# Nanobody variants against a Campylobacter Rrf2 family regulator

The target was an Rrf2 family transcriptional regulator from Campylobacter.

Target sequence: MQVGIKFSLAVHIMLCVAYFREEKVTGDFVAASSGINPAIARKLISQLKNAALVLTTAGVGGITLARDARLITLLDIYEAVSEEDAMFRLHKGSPSACPVGGKIEAVLAPRFARIQNDFKKSLSSVSLADLLSDLG

Starting nanobody, numbered sequentially rather than by an antibody scheme: EVQLVESGGGLVQPGGSLTLSCAASGFTIELRQMAWYRQAPGKKRELVAGIAGDSSAVYMDSVKGRFTISRDNAKNSVYLQMNSLRAEDTAVYYCATSARVRGSYKYVWGQGTLVTVSS

Computed backbone of the complex, before any changes:
């Protein structure tokens, strides 16, 4: 599953859980709503549970929010389902004698770090509550 | 090491005030939503107040107008100002946030600080 689609599906699951909070929300329900295989939905739910974004109930089968929707951000959801800390990685082994290769790390590293920080800042500015409001 | 350390709890009379502090180490609180929870004996742990990265705040109904959550990103700390304390506010108070610990994104808790409101 591509990283971008995995994140979108995780957000979709969180929205189902938050939107239908007065109803029983099951793994099969969120799989159907998202149009995905139940096994994929179960893996995503497990990741969200491990990050303390949802609670699950054995025997009753319901999924509920673990935190107030105003205190859950897109960054939280992104981090919960991401396996990698860095968005970009620099290639290694550039020849030091080359005027480009010898400088490439010093040129790119600070710019990549800033872009990654801005990306995380943007994600942290959108709450689950904001998305619920957008649903109407 | 990722850690949250609460302080400022103690014994106070009804109507009194306390300020709780939560110092974070091993990560920056910037961008993170931070929260105070409490747990009274025999009760479930409940959200008391939360503060977003933009400093917007949420409160449980019973503490609105009495408690104020604030953050100081430069000191990597979150505070809970508690005024007009009541006996029902007696609990262990916990600071919490999400952080990545050994590769896993988890909800991290402090050890708690006891607040006792008693005559």
């Amino acid at each position: 599953m591509q990283v971008g689609i995995k994140f979108s599906l995780a957000v979709h699951i969180m929205l189902c859980v938050a939107y239908f909070r007065e109803e029983k929300v099951t793994g099969d329900f969120v799989a159907a709503s998202s149009g995905i295989n139940p096994a994929i939905a179960r893996k995503l739910i497990s990741q969200l549970k491990n990050a303390a974004l949802v609670l699950t109930t054995a025997g009753v089968g319901g999924i509920t929010l673990a935190r107030d929707a105003r205190l859950i951000t897109l960054l939280d959801i992104y981090e919960a389902v991401s396996e990698e800390d860095a968005m970009f990685r620099l290639h290694k082994g550039s020849p030091s004698a080359c005027p480009v290769g010898g400088k490439i790390e010093a040129v790119l590293a600070p710019r990549f770090a800033r872009i990654q920080n801005d990306f995380k800042k943007s994600l942290s500015s959108v709450s689950l509550a904001d998305l619920l409001s957008d649903l109407g | 090491e990722v850690q949250l350390v609460e302080s400022g709890g103690g014994l106070v009379q009804p109507g009194g005030s306390l300020t709780l502090s939560c110092a974070a180490s091993g990560f920056t609180i910037e961008l993170r939503q931070m929260a105070w929870y409490r747990q009274a004996p025999g009760k479930k742990r409940e959200l008391v107040a939360g503060i977003a990265g933009d400093s917007s705040a949420v409160y449980m109904d019973s503490v609105k107008g009495r408690f104020t959550i604030s953050r100081d990103n430069a000191k990597n700390s979150v505070y809970l100002q508690m005024n007009s304390l009541r006996a029902e506010d007696t609990a262990v108070y916990y600071c919490a946030t999400s952080a990545r610990v050994r590769g896993s994104y988890k909800y991290v808790w402090g050890q708690g600080t006891l607040v006792t409101v008693s005559s």

All structures and binding outcomes described here were computed, and none was measured.

## Gln33→Pro

The first mutant replaced Gln33 in the binder's CDR1, which lay against target Leu71. The predicted change in binding for Gln33→Pro was an increase, and this mutant became the current lead.

Pro33 kept the Leu71 contact and also reached target Thr73. Elsewhere, binder Arg100 settled against target Asp85, while binder Leu47 left Leu71. A compact side chain probably suited the surroundings of this leucine better than a long, polar amide.

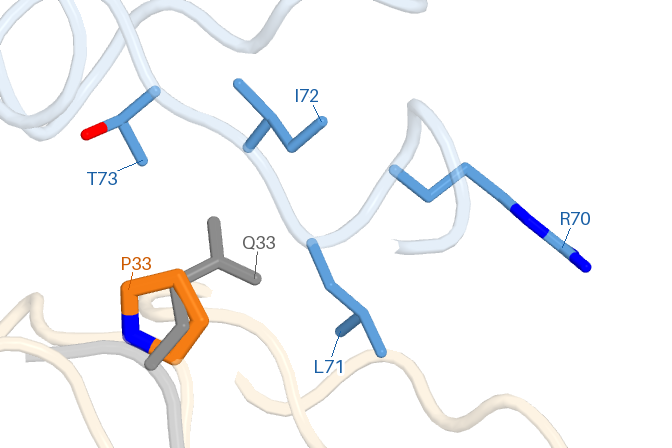
Gln33→Pro, with the old side chain in gray, the new one in orange and target Arg70, Leu71, Ile72 and Thr73 in blue. Dashes in these pictures mark polar contacts in a single prediction; a bond that most other predictions lack is treated as absent in the text.

## Gly50→Ile and Ser98→Tyr

Binder Gly50 in CDR2 only grazed target Leu71, and Ser98 in CDR3 formed a hydrogen bond to target Arg67. With Gly50→Ile and Ser98→Tyr in place, the binder was predicted to fall far short of the current lead, and both were dropped.

No reliable pose emerged, so the new contacts were unknown. Both substitutions put bulk where there had been little, and either could have crowded the interface.

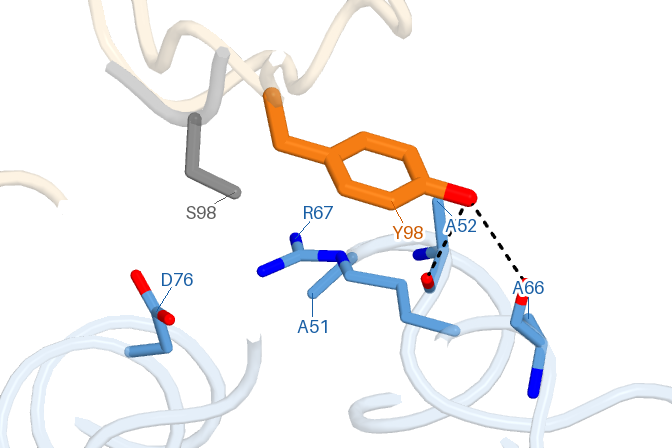
Ser98→Tyr, shown with target Ala51, Ala52, Arg67 and Asp76.

## Gly50→Arg and Tyr105→Met

This mutant changed binder Gly50, at the edge of target Leu71, together with Tyr105 in CDR3. The tyrosine hydrogen-bonded to target Asp76 and rested on Asp76, Glu79 and Ala80. After the two substitutions, predicted affinity was much lower, and neither was kept.

The binder could not be placed with confidence. A long, charged arginine may have fitted poorly beside the target's leucine, but its effect could not be separated from that of the methionine.

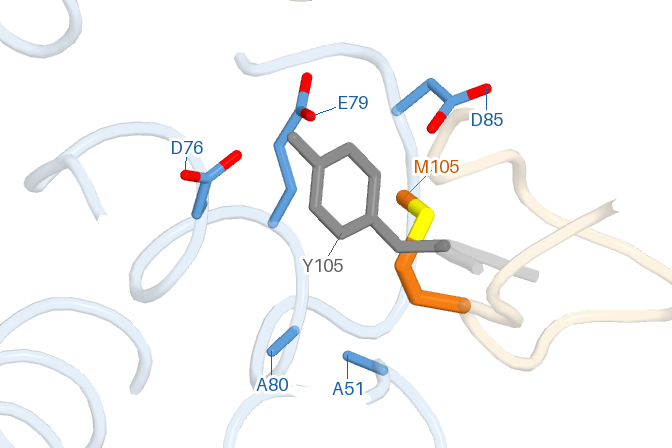
Tyr105→Met, shown with target Ala51, Asp76, Glu79, Ala80 and Asp85.

## Ser98→Pro and Tyr105→Lys

Both substitutions fell in CDR3, where Ser98 hydrogen-bonded to target Arg67 and Tyr105 to target Asp76. Computed affinity after Ser98→Pro and Tyr105→Lys was sharply reduced, so the current lead stood.

The prediction gave no trustworthy complex, even though lysine might seem a natural partner for the target's Asp76 and Glu79. Proline may have distorted the loop, or position 105 may have been too enclosed for a charge.

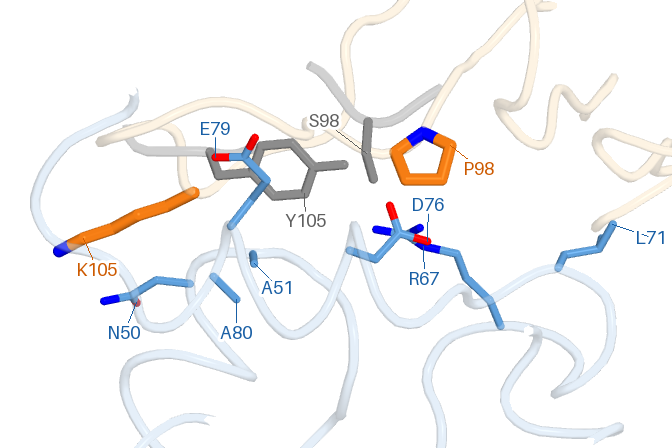
Tyr105→Lys and Ser98→Pro, overlaid on the current lead's pose with target Asn50, Ala51, Arg67, Asp76 and Glu79.

## Leu31→Phe and Tyr105→Leu

Leu31 in CDR1 leaned on target Lys121 and Ser124, while binder Tyr105 covered target Asp76, Glu79 and Ala80. Modelling of Leu31→Phe with Tyr105→Leu indicated impaired binding, and the pair was set aside.

Phe31 met target Asn117, Lys120 and Lys121. Leu105 covered the same residues as the tyrosine and added target Ala51, but lacked the hydrogen bond. Binder Arg32 replaced Arg100 as the salt-bridge partner of target Glu79, and binder Leu47 returned to target Leu71. These mixed changes did not reveal which substitution was responsible.

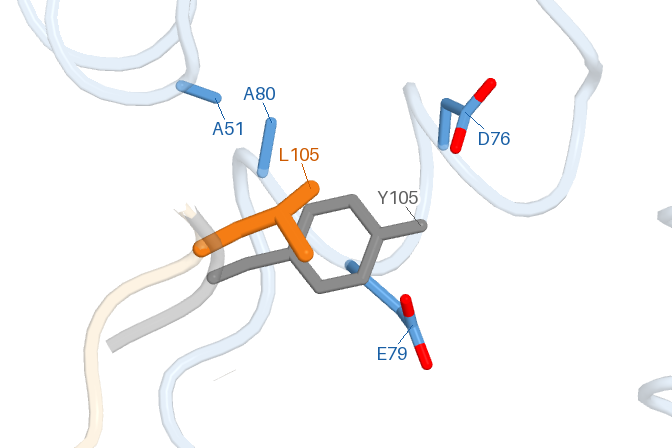
Tyr105→Leu, shown with target Ala51, Asp76, Glu79 and Ala80.

## Val58→Phe

Val58 in CDR2 sat against target Arg70. For Val58→Phe, the predicted change in binding was essentially none, and the current lead kept its valine.

The ring spanned target Arg70 and Leu71, and binder Ala35 and Leu47 also closed onto Leu71. In CDR3, however, Arg100, Tyr105 and Tyr107 lost their packing against target Asp85, Ala80 and Ala52, respectively. Gains on one side of the interface may have been cancelled by losses on the other.

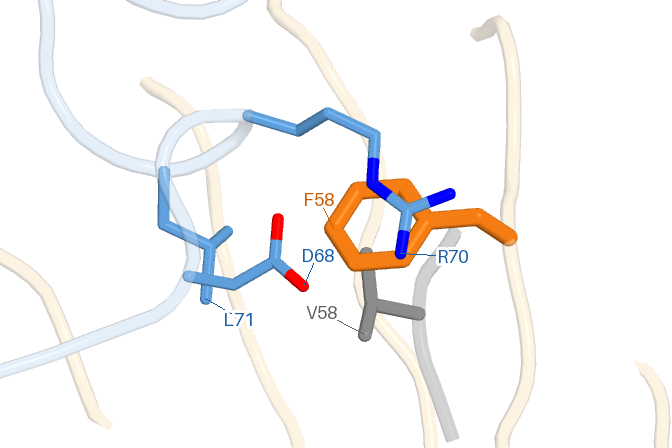
Val58→Phe, shown with target Asp68, Arg70 and Leu71.

## Pro33→Glu and Ser98→Arg

Binder Pro33 touched target Leu71 and Thr73, and binder Ser98 made its hydrogen bond to target Arg67. With Pro33→Glu and Ser98→Arg in place, the modelled binder underperformed the current lead and was not taken further.

Glu33 formed a salt bridge with Arg67 and stayed on Leu71, but lost Thr73. Arg98 paired with target Asp76, hydrogen-bonded to the backbone of target Ala51 and Ala52, and lay against Ala51 and Leu53. Binder Leu31 and Tyr37 gained contacts, while Val58 left target Arg70. The new arginine also sat close to the positive Arg67. That repulsion, along with the cost of stripping water from charged groups, may have outweighed the added bonds.

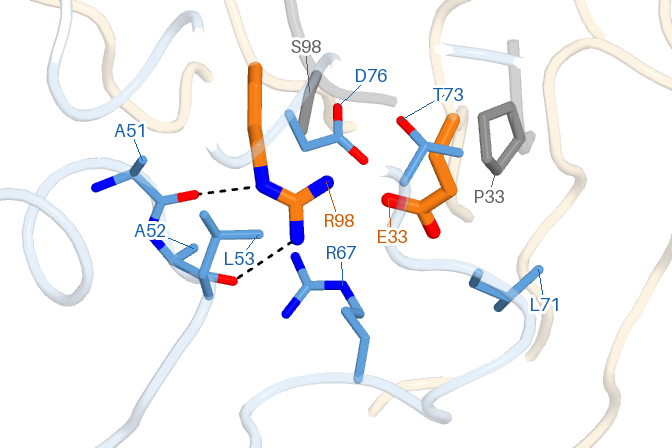
Ser98→Arg and Pro33→Glu, shown with target Ala51, Ala52, Arg67, Leu71, Thr73 and Asp76.

## Glu30→Gly and Arg100→Lys

Glu30 in CDR1 made only glancing contact with target Lys121. Arg100 in CDR3 formed salt bridges with target Glu79 and Asp85 and a hydrogen bond to the Glu79 backbone. After Glu30→Gly and Arg100→Lys, the expected affinity was far lower, and both were discarded.

There was no dependable structure to explain the drop. Glycine may have loosened CDR1, or lysine may have brought a charge to the interface without the geometry to satisfy it.

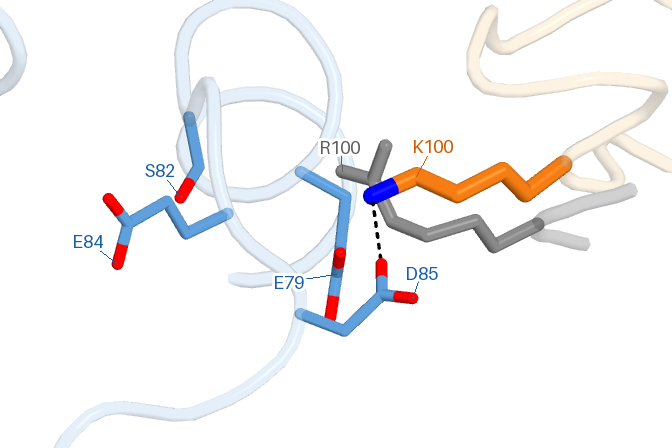
Arg100→Lys, shown with target Glu79, Ser82, Glu84 and Asp85.

## Pro33→Thr and Tyr105→Leu

This mutant altered binder Pro33, which lay on target Leu71 and Thr73, and binder Tyr105, which lay along target Asp76, Glu79 and Ala80. Predicted affinity after Pro33→Thr and Tyr105→Leu was improved, making this the current lead.

The pose shifted, leaving Thr33 on Leu71 and Leu105 on target Ala51 and Asp76. Binder Leu31 picked up target Leu75 and Lys120, and binder Arg32 formed a salt bridge with Glu79. Binder Arg100 and Tyr107 lost their packing against target Asp85 and Ala52, respectively. The smaller residue at 105 may have let CDR1 settle closer. Since Leu105 had fared worse alongside Phe31, the accompanying substitution evidently mattered.

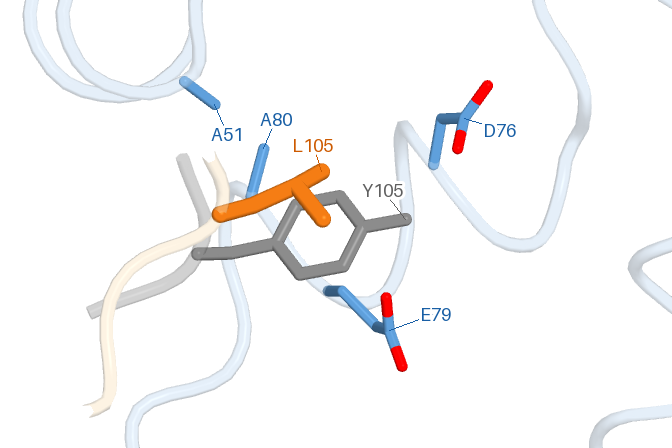
Tyr105→Leu, drawn beside target Ala51, Asp76, Glu79 and Ala80.

## Glu30→Tyr and Leu105→Tyr

Binder Glu30 still just brushed target Lys121, and binder Leu105 rested on target Ala51 and Asp76. The model returned weaker binding for Glu30→Tyr with Leu105→Tyr, so neither was carried forward.

Tyr30 hardly engaged Lys121 either. Tyr105 recovered its hydrogen bond to Asp76 and its contacts with target Glu79 and Ala80. However, binder Leu31 lost target Leu75, and binder Arg32 lost its salt bridge to Glu79. This suggested that tyrosine at 105 competed with the CDR1 contacts, although Tyr30 could also have contributed.

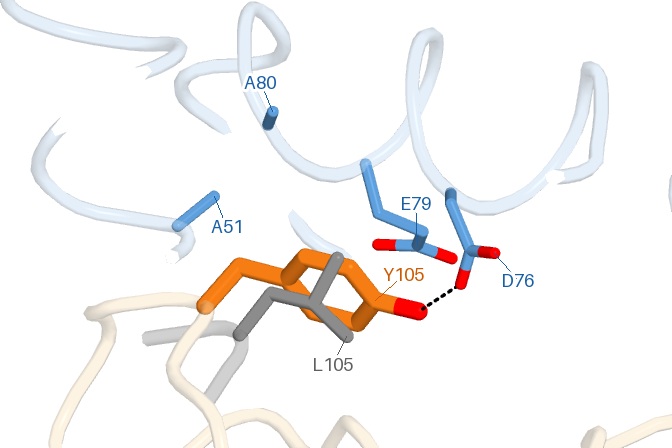
Leu105→Tyr, shown with target Ala51, Asp76, Glu79 and Ala80.

## Ser98→Thr and Leu105→Asp

In the current lead, Ser98 hydrogen-bonded to target Arg67, and Leu105 touched target Ala51 and Asp76. The computed change in binding for Ser98→Thr with Leu105→Asp was a large decrease, and the mutant was dropped.

No convincing binding mode was found. Aspartate would have put a negative charge near the target's Asp76 and Glu79, making repulsion a plausible cause. The extra methyl group of Thr98 could not be ruled out.

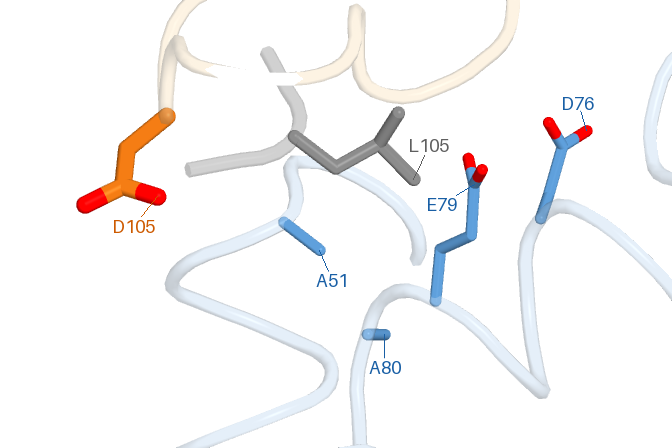
Leu105→Asp, overlaid on the current lead's pose with target Ala51, Asp76, Glu79 and Ala80.

## Leu105→Phe

Here binder Leu105, on target Ala51 and Asp76, was changed alone. With Leu105→Phe in place, the binder was predicted to bind less well than the current lead, which kept its leucine.

Phe105 lay on target Asp76, Glu79 and Ala80 and gave up Ala51. This single substitution showed that leucine was preferred to a phenyl ring, perhaps because its branched shape fitted better between Ala51 and Asp76.

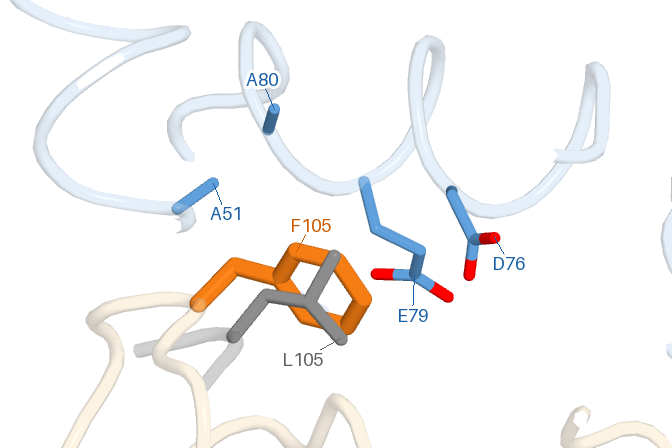
Leu105→Phe, shown with target Ala51, Asp76, Glu79 and Ala80.

## Val58→Phe and Arg100→Met

Binder Val58 contacted target Arg70. Binder Arg100 lay against target Glu79, hydrogen-bonded to its backbone and formed a salt bridge with target Asp85. After Val58→Phe and Arg100→Met, predicted affinity was higher, and the mutant became the current lead.

Phe58 covered both Arg70 and target Leu71. Met100 stayed against Glu79 without the arginine's polar bonds, and binder Ser98 lost its hydrogen bond to target Arg67. Nonpolar packing apparently sufficed at position 100. Phe58 alone had been neutral in an earlier lead, so the gain may have come from the methionine, the combination or the shifted pose.

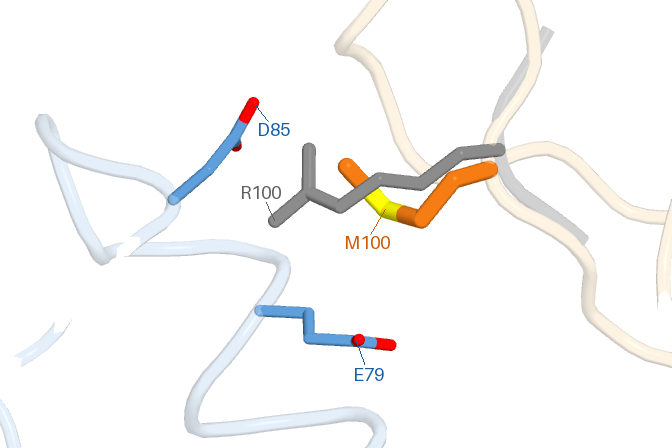
Arg100→Met, shown with target Glu79 and Asp85.

## Gly103→Ala

Gly103 in CDR3 had no consistent contact with the target. Modelled affinity after Gly103→Ala was about unchanged, and the glycine was retained.

Ala103 only skimmed target Asp85, and binder Leu105 added a contact with target Glu79. The new methyl group was probably too peripheral to matter.

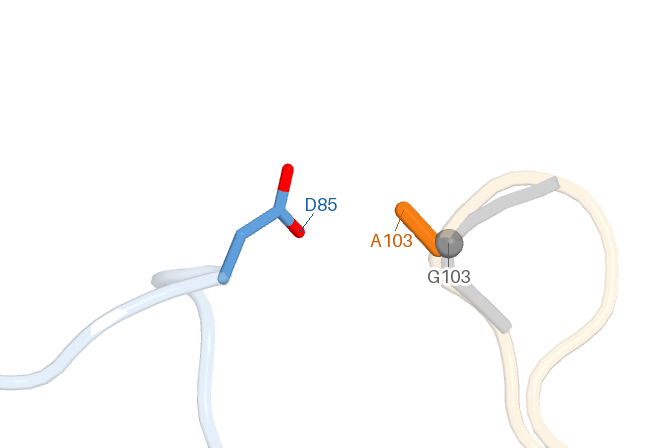
Gly103→Ala, shown with target Asp85.

## Phe58→Glu and Tyr107→Trp

Binder Phe58 lay across target Arg70 and Leu71, and Tyr107 in CDR3 rested on target Arg67. The prediction for Phe58→Glu with Tyr107→Trp was impaired binding, so the current lead was unchanged.

Glu58 made a salt bridge with Arg70 but no longer reached Leu71. Trp107 remained on Arg67, and binder Ser98 gained a hydrogen bond to target Asp76. The ion pair may have been a poor exchange for nonpolar cover of Leu71, though the larger ring at 107 could also have carried a cost.

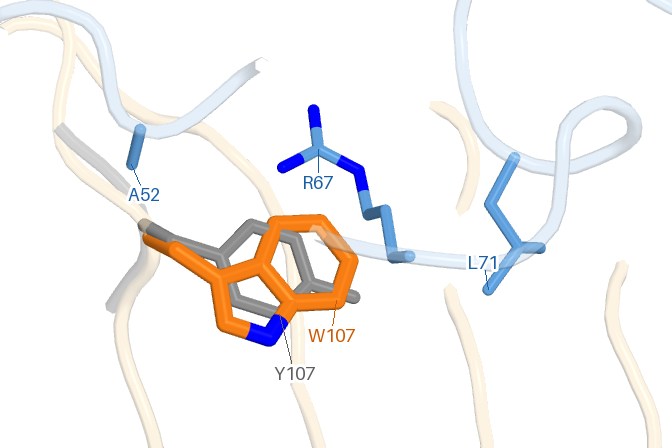
Tyr107→Trp, shown with target Ala52, Arg67 and Leu71.

## Ala35→Trp

Ala35 in CDR1 touched target Leu71. The predicted change in binding for Ala35→Trp was a steep decrease, and the alanine stayed.

The mutant had no well-defined position on the target. Alanine was already within reach of Leu71, so an indole ring probably took up space that the target's leucine needed.

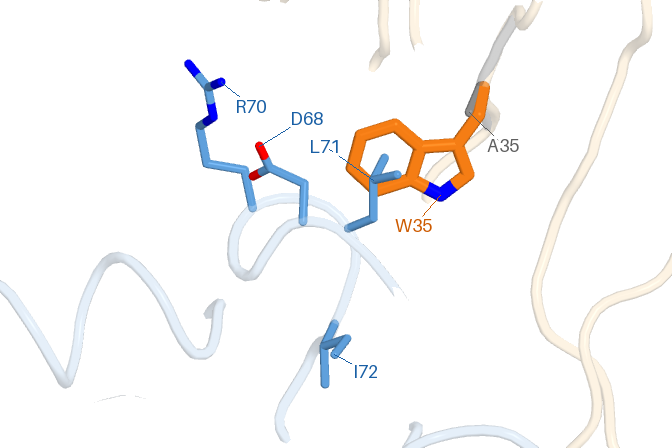
Ala35→Trp, overlaid on the current lead's pose with target Asp68, Arg70, Leu71 and Ile72.

## Ala35→Tyr

The same binder alanine, next to target Leu71, was then replaced by tyrosine. With Ala35→Tyr in place, the binder was expected to trail the current lead by a wide margin, and it was not kept.

Again the pose was unresolved. Two aromatic residues, each tried alone, had given the same result, which pointed to a size limit at this position.

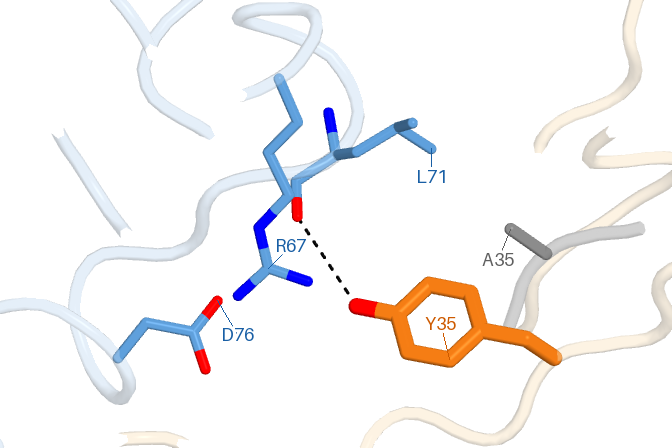
Ala35→Tyr, shown with target Arg67, Leu71 and Asp76.

## Thr33→Pro

Binder Thr33 sat against target Leu71. After Thr33→Pro, computed affinity was about the same, and the current lead kept its threonine.

Pro33 touched Leu71 and target Thr73. Binder Ser98 regained its hydrogen bond to target Arg67, while binder Tyr37 lost contact with Leu71. Either compact residue seemed to serve, which suggested that the earlier gain from Pro33→Thr with Tyr105→Leu owed more to the leucine, although the backgrounds differed.

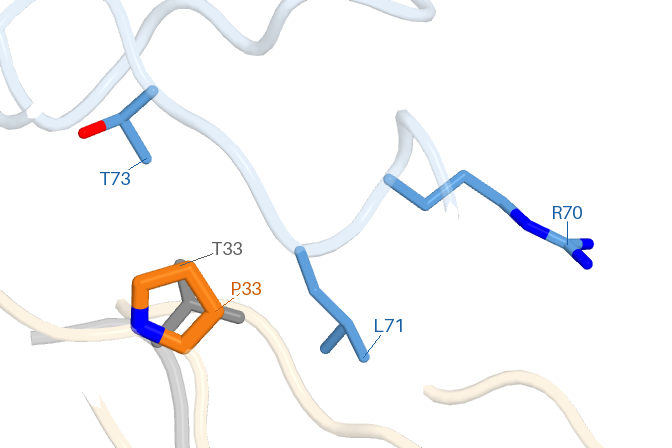
Thr33→Pro, shown with target Arg70, Leu71 and Thr73.

## Gln33→Thr, Val58→Phe, Arg100→Met and Tyr105→Leu together

The best design overall differed from the start by these four substitutions. It was predicted to bind far better than the starting nanobody, and its interface was modelled with confidence.

Final sequence: EVQLVESGGGLVQPGGSLTLSCAASGFTIELRTMAWYRQAPGKKRELVAGIAGDSSAFYMDSVKGRFTISRDNAKNSVYLQMNSLRAEDTAVYYCATSAMVRGSLKYVWGQGTLVTVSS

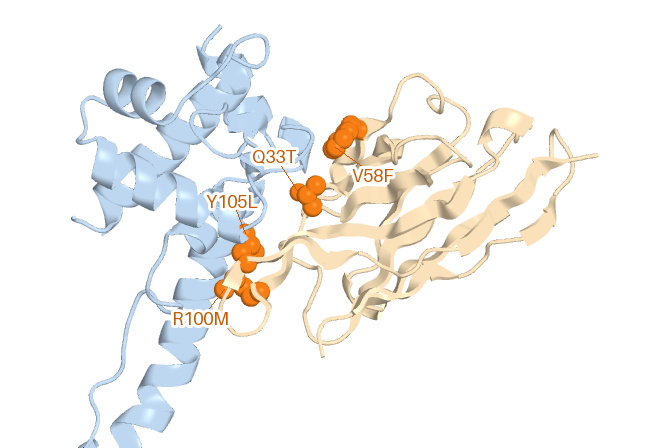
The whole final complex, with the target in pale blue, the binder in pale orange and the side chains that differ from the start as orange spheres.

## What the predictions favored

The predictions favored a snug, largely nonpolar enclosure for target Leu71, built from binder Thr33, Ala35 and Phe58 and the framework residues Tyr37 and Leu47. Position 33 suited a compact threonine or proline, and position 35 a small side chain. Phenylalanine at 58 covered target Arg70 as well, though on its own it only matched valine.

Along the target's acidic helix, the preferred CDR3 residues were uncharged and nonaromatic: Leu105 against target Ala51 and Asp76, and Met100 against target Glu79. Binder Arg32 supplied the salt bridges to both acids. Binder Leu31 lay on target Leu75, Lys120 and Lys121, binder Tyr107 rested on target Arg67, and binder Lys106 hydrogen-bonded to the backbone of target Asn50. Arg32 and Lys106 were never varied.

The clearest things to avoid in the binder were aromatic rings at 35 and phenylalanine at 105. Every mutant that replaced Glu30, Gly50 or Ser98, or put a charge at 105, also had lower predicted affinity, though those substitutions were tested only in pairs. Added salt bridges and hydrogen bonds were no guarantee of a gain, and the predictions more often favored side chains whose size and shape fitted the site.